Designing a nanobody against ribonuclease VapC

Target, ribonuclease VapC from Halobacteria (possibly a single domain): MKLLDTTFLIHYWAGREAVADYLEQHDESEFVTTTLNIKEIAVGRVMQERLNPHEIRSIFGWTTTIPFRSEHAFAAGELEAELRRNTDLNRDKINSLAGDLLIGAVARVEGATIVTRNTDDFRLLDGVAVDTY

Starting nanobody, numbered sequentially along the chain: QVQLQESGGGLVQAGGSLRLSCTTSGFTSNTGQMSWFRQAPGEEREFVGAINLLGGRTYYADSVKGRFTISRDNAKNTFYLQMNSLKTEDTAVYYCAALRVDLPTYGLSFYWGQGTQVTVSS

Co-folded model of the target and the binder:
């Protein structure tokens, strides 16, 4: 199971060959996204005054979209607490990880590998498998 | 400017086949996605299927898998929805939609056709 981050999806629609190569190399894999990825796309569409839920559903139709559930929230709390106990990380860094932390919690609970260009930030999250493209 | 026009809708008997067309103009890149949607009276518009313009990967809603096929003809700037083994629940207005990505901003733009009616009689 591969959890695709929002940048991966944008690169896919933009026609980036690295994404096409990744998808071909992992064609047996289940590809998933989350409702948090929908939120990230929705922000941009709202700022353009062009939000349409039907359009957003269409761009996620090729993947399974995992809703953010209470078990993901508990895992996110564990991950954030672990970051706060790390004396090498300051509060600004931890705050910058807020979105990644929620996506990482989904990945950890679902046993998914996150596919991202932002490997350094996701690798701070204990028990989260990370891949790049 | 991107413009989309659906055609090929009509009346067909259950178990029959119909081919919808979506002709595009102003579509100047091999990036983005072409999608088909449908909307029955009193229902929300639902996703039917899509083709990504990079590599031609297709995907479908579960309700139409194995019965519907999306293809394209680049020479005619046309996308197709081949609908086989039609059922009365497939009765709807069918829309094509185009997703484009603006480079270098990576902004998303959607364009919609006007729709074509498909009616499946028992």
């Amino acid at each position: 199971m591969k959890l695709l981050d929002t940048t991966f999806l944008i690169h896919y629609w933009a026609g980036r060959e690295a994404v096409a190569d990744y998808l071909e190399q992992h064609d047996e894999s289940e590809f998933v996204t989350t409702t948090l990825n929908i939120k990230e796309i929705a922000v941009g569409r709202v700022m353009q005054e062009r939000l349409n839920p039907h359009e957003i559903r269409s761009i996620f139709g090729w993947t399974t979209t995992i809703p953010f559930r209470s078990e993901h929230a508990f895992a996110a709390g564990e991950l954030e607490a672990e970051l706060r106990r790390n004396t090498d990380l300051n509060r600004d860094k931890i705050n910058s990880l807020a979105g990644d932390l929620l996506i990482g919690a989904v990945a950890r609970v679902e046993g998914a590998t996150i596919v991202t260009r932002n490997t350094d930030d996701f690798r701070l999250l204990d028990g989260v498998a990370v891949d790049t493209y | 400017q991107v413009q989309l026009q659906e055609s090929g809708g009509g009346l067909v008997q259950a178990g029959g086949s119909l081919r919808l067309s979506c002709t595009t103009s102003g579509f100047t890149s091999n990036t983005g996605q072409m999608s088909w949607f449908r909307q029955a009276p009193g229902e929300e518009r639902e996703f039917v299927g899509a083709i990504n313009l990079l590599g031609g990967r297709t995907y479908y809603a579960d309700s139409v898998k194995g019965r519907f096929t999306i293809s394209r003809d680049n020479a005619k700037n046309t996308f197709y929805l081949q609908m086989n083994s039609l059922k009365t629940e497939d009765t709807a207005v069918y829309y094509c939609a185009a997703l484009r990505v603006d480079l270098p901003t990576y902004g998303l733009s959607f364009y919609w056709g006007q729709g074509t009616q498909v009616t499946v009689s028992s």

All structures and binding effects here are inferred by computation, not observed.

1. Binder Arg57, in CDR2, only grazes target Tyr12, Phe31 and Trp62. Would Arg57→Trp help or hurt the predicted interaction? Result: Help. Trp57 rests against target Leu23, probably because an aromatic ring suits this hydrophobic patch better than a charge does. Binder Phe37 also meets target Glu55, which loses its hydrogen bond to binder Trp112. This becomes the working design.

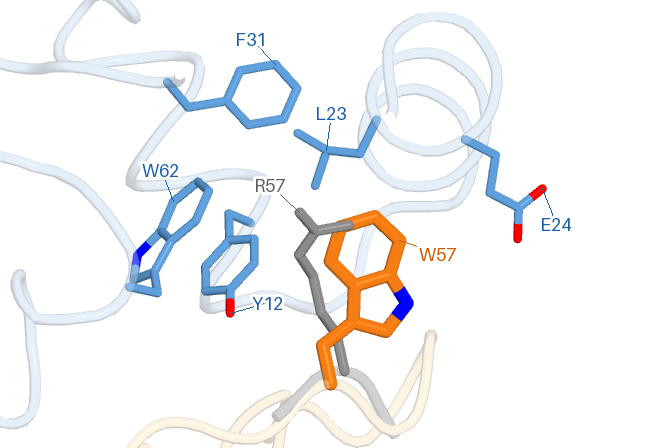
Arg57→Trp near target Tyr12, Leu23, Phe31 and Trp62, with the old side chain gray, the new one orange and target residues blue. The close-ups each come from a single predicted structure, whose polar contacts are dashed; only those that persist from model to model count as bonds in the text.

2. Binder Tyr59 hydrogen-bonds to the backbone of target Ser58 and lies against Gly61 and Trp62, while binder Phe110, in CDR3, contacts target Leu51, Glu55 and Ile59. Does Tyr59→Phe + Phe110→Tyr weaken predicted binding? Result: Yes, greatly. No reliable pose emerges, and the working design stands. Removing a bonding hydroxyl or adding one beside hydrophobic residues could each be responsible.

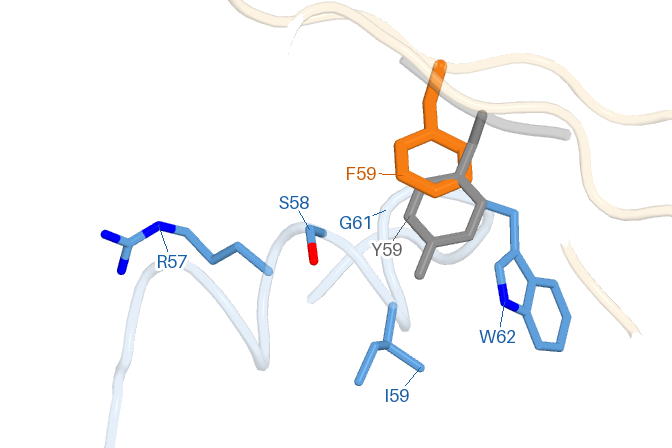
Tyr59→Phe near target Ser58, Gly61 and Trp62.

3. In CDR2, Asn52 touches and hydrogen-bonds to target Tyr12, while binder Gly55 has no steady partner. Hypothetically, would Asn52→Gly + Gly55→Val make binding worse or better? Result: Better, as modelled. Gly52 hardly reaches Tyr12, but Val55 covers target Ala20 and Leu23. Binder Leu54 gains target Tyr12 and Val19, and binder Trp57 gains target Phe31. The added hydrophobic contact may outweigh the lost bond. Both replacements are kept.

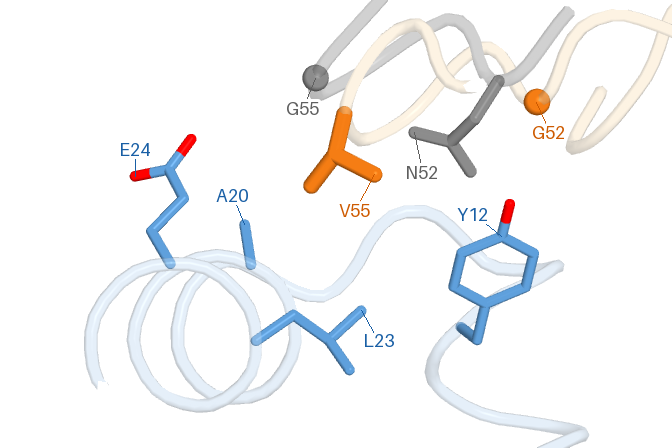
Asn52→Gly + Gly55→Val near target Tyr12, Ala20 and Leu23.

4. Binder Leu54 touches target Tyr12, Gly15, Val19 and Ala20. In CDR3, Leu99 meets target Trp13 and Ile59, and Phe110 meets target Arg45, Glu55 and Ile59. Would Leu54→Val + Leu99→Val + Phe110→Pro help or hurt modelled binding? Result: Hurt, badly. The variant cannot be placed with confidence and is dropped. The valines may fall short of their partners, and proline may distort the loop.

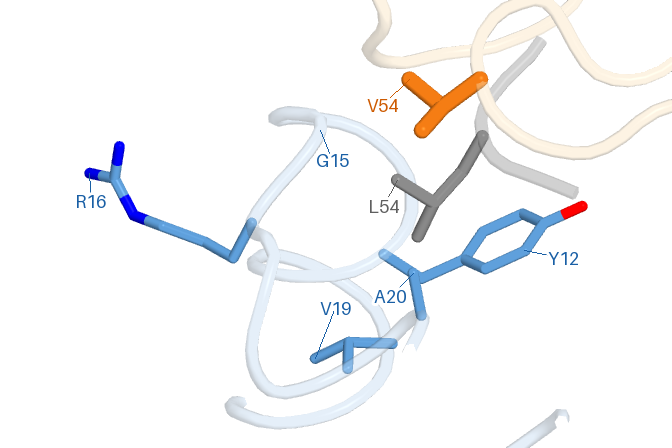
Leu54→Val, laid onto the earlier pose, near target Tyr12, Val19 and Ala20.

5. Binder Tyr59 engages target Ser58, Gly61 and Trp62, and Val101, in CDR3, sits on target Trp13 and Ala14. Is Tyr59→Asn + Val101→Phe expected to weaken binding? Result: Yes. Asn59 retains only Gly61. Phe101 adds target Ile10 and a backbone hydrogen bond with Trp13, but the pose shifts, breaking bonds from binder Gly32 to target Trp13 and from binder Gln33 and Ser35 to target Ser58. These losses seem to outweigh the gains, and neither replacement is kept.

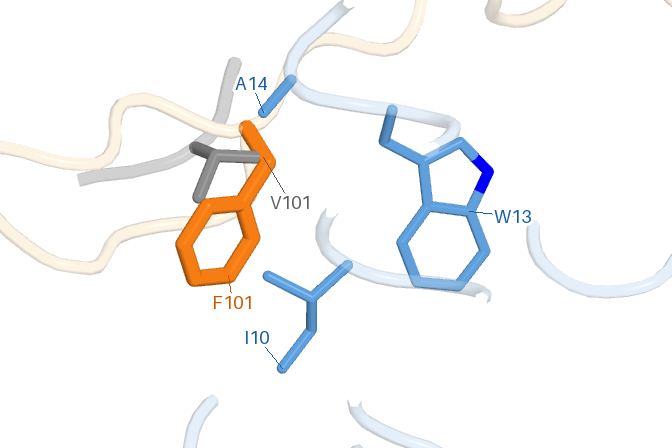
Val101→Phe near target Ile10, Trp13 and Ala14.

6. Thr31, in CDR1, brushes target Trp13, while binder Phe110 lies against target Arg45, Glu55 and Ile59. Would Thr31→Leu + Phe110→Ala make predicted binding worse or better? Result: Much worse. Leu31 remains peripheral, Ala110 merely skims target Leu51, and target Ser58 loses contacts with binder Gln33, Ser35 and Phe37. The missing ring is the likelier cause, though it is not tested alone. The working design stays.

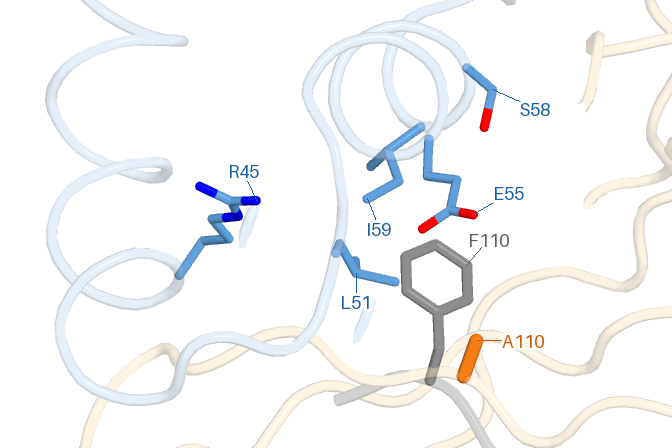
Phe110→Ala near target Arg45, Leu51, Glu55 and Ile59.

7. Binder Tyr59 still bonds to the backbone of target Ser58 and covers Gly61 and Trp62. Would Tyr59→Lys help or hurt the computed interaction? Result: Hurt, severely. Lys59 only grazes target Tyr12 and Phe31, and binder Gln33 and Ser35 lose their bonds to Ser58. A flexible, charged chain apparently cannot stand in for the ring and its hydroxyl. Tyrosine stays.

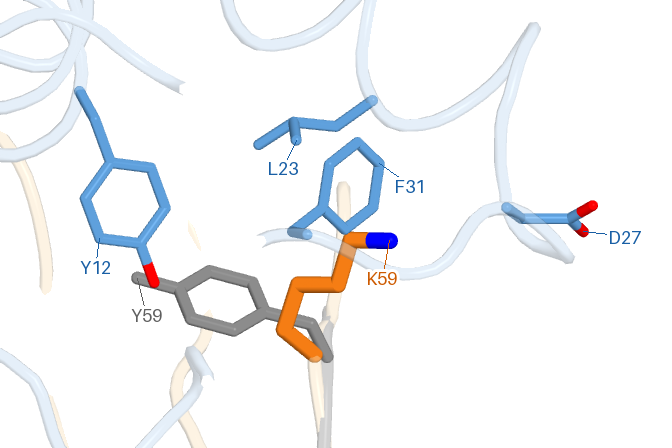
Tyr59→Lys near target Tyr12 and Phe31, with the old binder laid onto the new pose.

8. Gln33, in CDR1, hydrogen-bonds to the side chain and backbone of target Ser58. Binder Gly52 scarcely meets target Tyr12, and Arg100, in CDR3, has no steady contact. Does Gln33→Leu + Gly52→His + Arg100→His weaken predicted binding? Result: No, it becomes far stronger. Leu33 settles on target Ile59, His52 lies against Tyr12 and hydrogen-bonds to its backbone, and His100 remains unengaged. Binder Leu54 gains target Glu17, and binder Leu108 and Phe110 gain target Leu51. The new packing and backbone bond plausibly repay the contacts lost at Ser58, although no single replacement can be credited here. All three enter the working design.

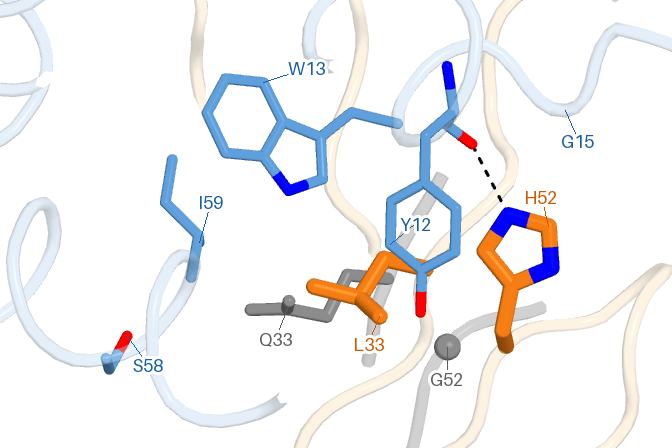
Gln33→Leu + Gly52→His near target Tyr12, Ser58 and Ile59.

9. Asn30, in CDR1, lightly brushes target Trp13 and Ala14. Hypothetically, would Asn30→Gln make binding worse or better? Result: Neither, by prediction. Gln30 just skims Ala14, so the longer amide seems to find nothing useful. It is not adopted.

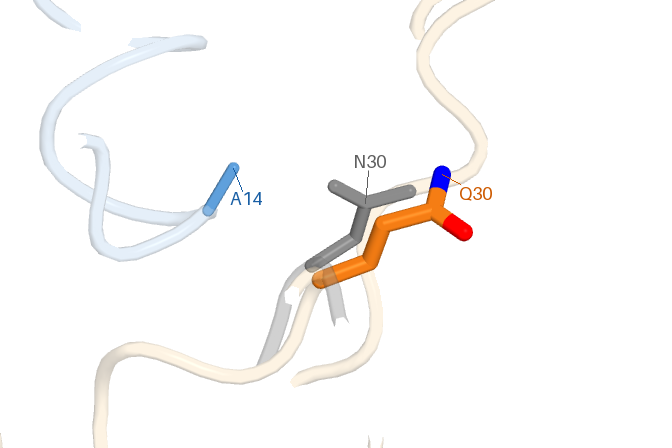
Asn30→Gln near target Ala14.

10. Binder His52 bonds to the backbone of target Tyr12. In CDR3, Val101 rests on target Trp13 and Ala14, and Thr105 grazes target Gln48. Would His52→Tyr + Val101→Phe + Thr105→Gly help or hurt predicted binding? Result: Hurt, greatly. With no dependable pose, contacts cannot explain why, though larger rings might crowd the interface and glycine might loosen the loop. The variant is discarded.

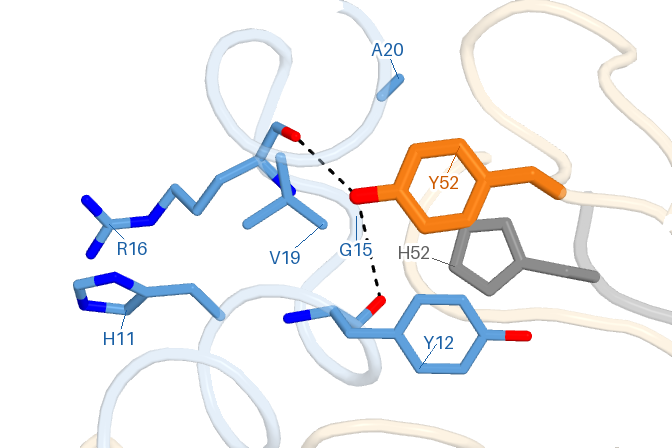
His52→Tyr near target Tyr12, Gly15 and Val19.

11. Binder Thr31 skims target Trp13 and Ala14, while binder Leu99 nestles among target Trp13, Leu51 and Ile59. Does Thr31→Ile + Leu99→Asp weaken modelled binding? Result: Yes, sharply. Ile31 hardly reaches Ala14. Asp99 keeps Trp13 and forms a salt bridge with target Arg45, but lies near the negative target Glu55. The pose shifts, and binder Gly32 loses its backbone bond. Repulsion and lost hydrophobic contact probably cost more than the bridge returns. Neither replacement is kept.

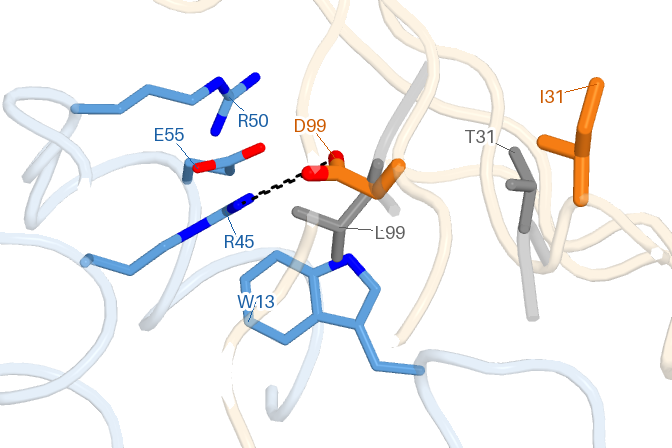
Thr31→Ile + Leu99→Asp near target Trp13, Arg45 and Glu55, with the old binder laid onto the new pose.

12. Binder His52 holds the backbone of target Tyr12, and binder His100 has no steady partner. Would His52→Asn + His100→Arg, restoring the starting residues, make predicted binding worse or better? Result: Far worse. Asn52 still touches Tyr12 but bonds to its side chain instead. Binder Phe47 loses target His54, which now bonds to binder Glu44, and binder Leu54 loses target Glu17. Position 52 is the likelier cause, though an indirect effect of Arg100 is possible. Both histidines stay.

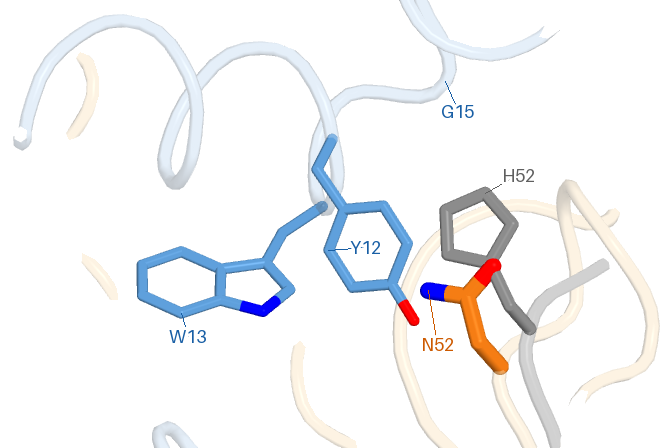
His52→Asn near target Tyr12, Trp13 and Gly15.

13. Binder His52 offers target Tyr12 both a ring to lean on and a bond to its backbone. Does His52→Ser alone weaken computed binding? Result: Yes, by a wide margin. Like asparagine, serine touches Tyr12 and bonds to its side chain, and the same contacts with target His54 and Glu17 vanish. Histidine's shape and backbone bond may therefore help seat the wider interface. The working design stands.

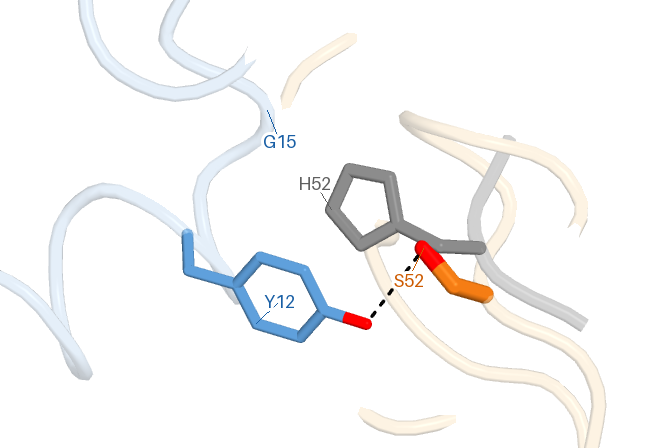
His52→Ser near target Tyr12 and Gly15.

14. Binder Trp57 spans target Leu23, Phe31 and Trp62. Hypothetically, would Trp57→Tyr make binding worse or better? Result: Worse, in the model. Tyr57 retains only Trp62, suggesting that the smaller ring cannot cover the whole patch. Tryptophan stays.

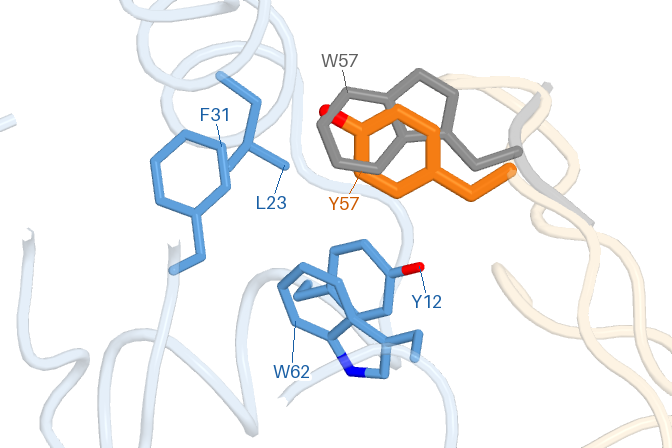
Trp57→Tyr near target Leu23, Phe31 and Trp62.

15. Gly107, in CDR3, makes only glancing contact with target Gln48 and Arg50. Would Gly107→Leu help or hurt the predicted interaction? Result: Neither, really. Leu107 meets target Gly44 and Gln48, and the backbone of binder Leu108 bonds to target Arg45 and Gln48. However, Leu108 leaves target Ile41 and binder Phe47 leaves target His54, so gains and losses may cancel. Glycine is retained.

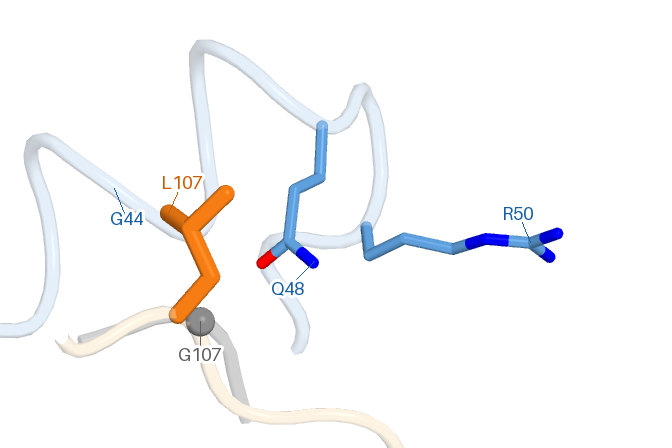
Gly107→Leu near target Gly44, Gln48 and Arg50.

16. Binder Asn30 sits just within reach of target Trp13 and Ala14. Does Asn30→Leu weaken predicted binding? Result: No, it is about unchanged. Leu30 finds no steady partner, as fits a peripheral position. Binder Thr31 gains a bond to the backbone of target Gly15, perhaps offsetting the loss of binder Gly32's bond and of binder Phe110's contact with target Ile59. The replacement is not adopted.

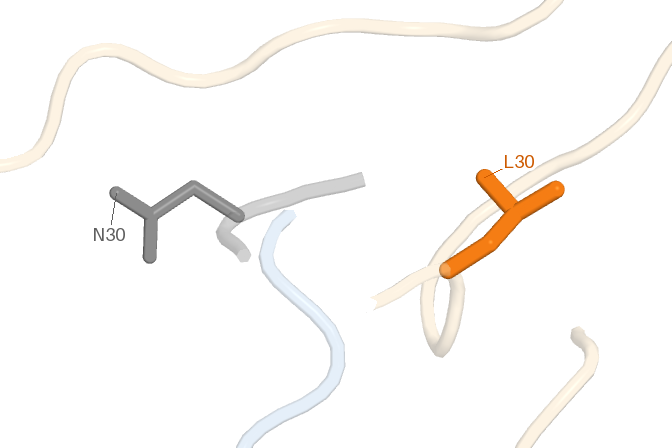
Asn30→Leu, with the old binder laid onto the new pose and no target residue close enough to draw.

The best design overall comes from round 8 and carries Gln33→Leu + Asn52→His + Gly55→Val + Arg57→Trp + Arg100→His. Its interface is confidently modelled, and it is predicted to bind far better than the start.

Final sequence: QVQLQESGGGLVQAGGSLRLSCTTSGFTSNTGLMSWFRQAPGEEREFVGAIHLLVGWTYYADSVKGRFTISRDNAKNTFYLQMNSLKTEDTAVYYCAALHVDLPTYGLSFYWGQGTQVTVSS

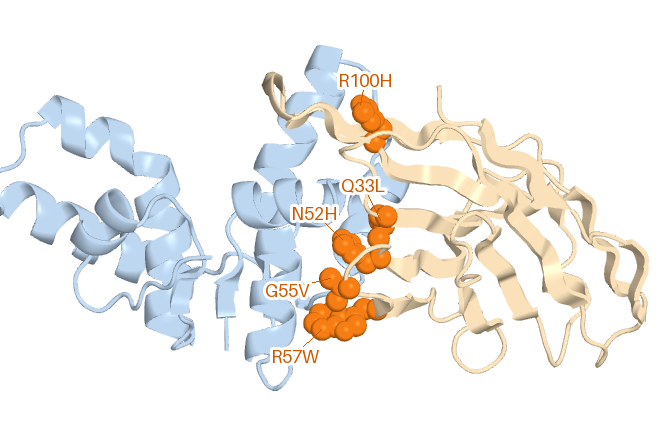
The final complex, with the target pale blue, the binder pale orange and side chains that differ from the start as orange spheres.

What does this target want from a binder? The predictions favor broad hydrophobic coverage of its helices, secured by hydrogen bonds to its backbone. Single replacements give the clearest support to binder His52 at target Tyr12, binder Trp57 across target Leu23, Phe31 and Trp62, and binder Tyr59 at target Ser58. Combined replacements suggest nonpolar side chains at binder positions 54 and 55, over target Ala20, and binder Leu33, Leu99 and Phe110 around target Ile59.

The predictions disfavor small polar residues at binder position 52, a smaller ring at 57, lysine at 59 and, less certainly, a negative charge at 99 or loss of the ring at 110. Binder positions 30 and 107 tolerate the replacements tried but gain nothing from them.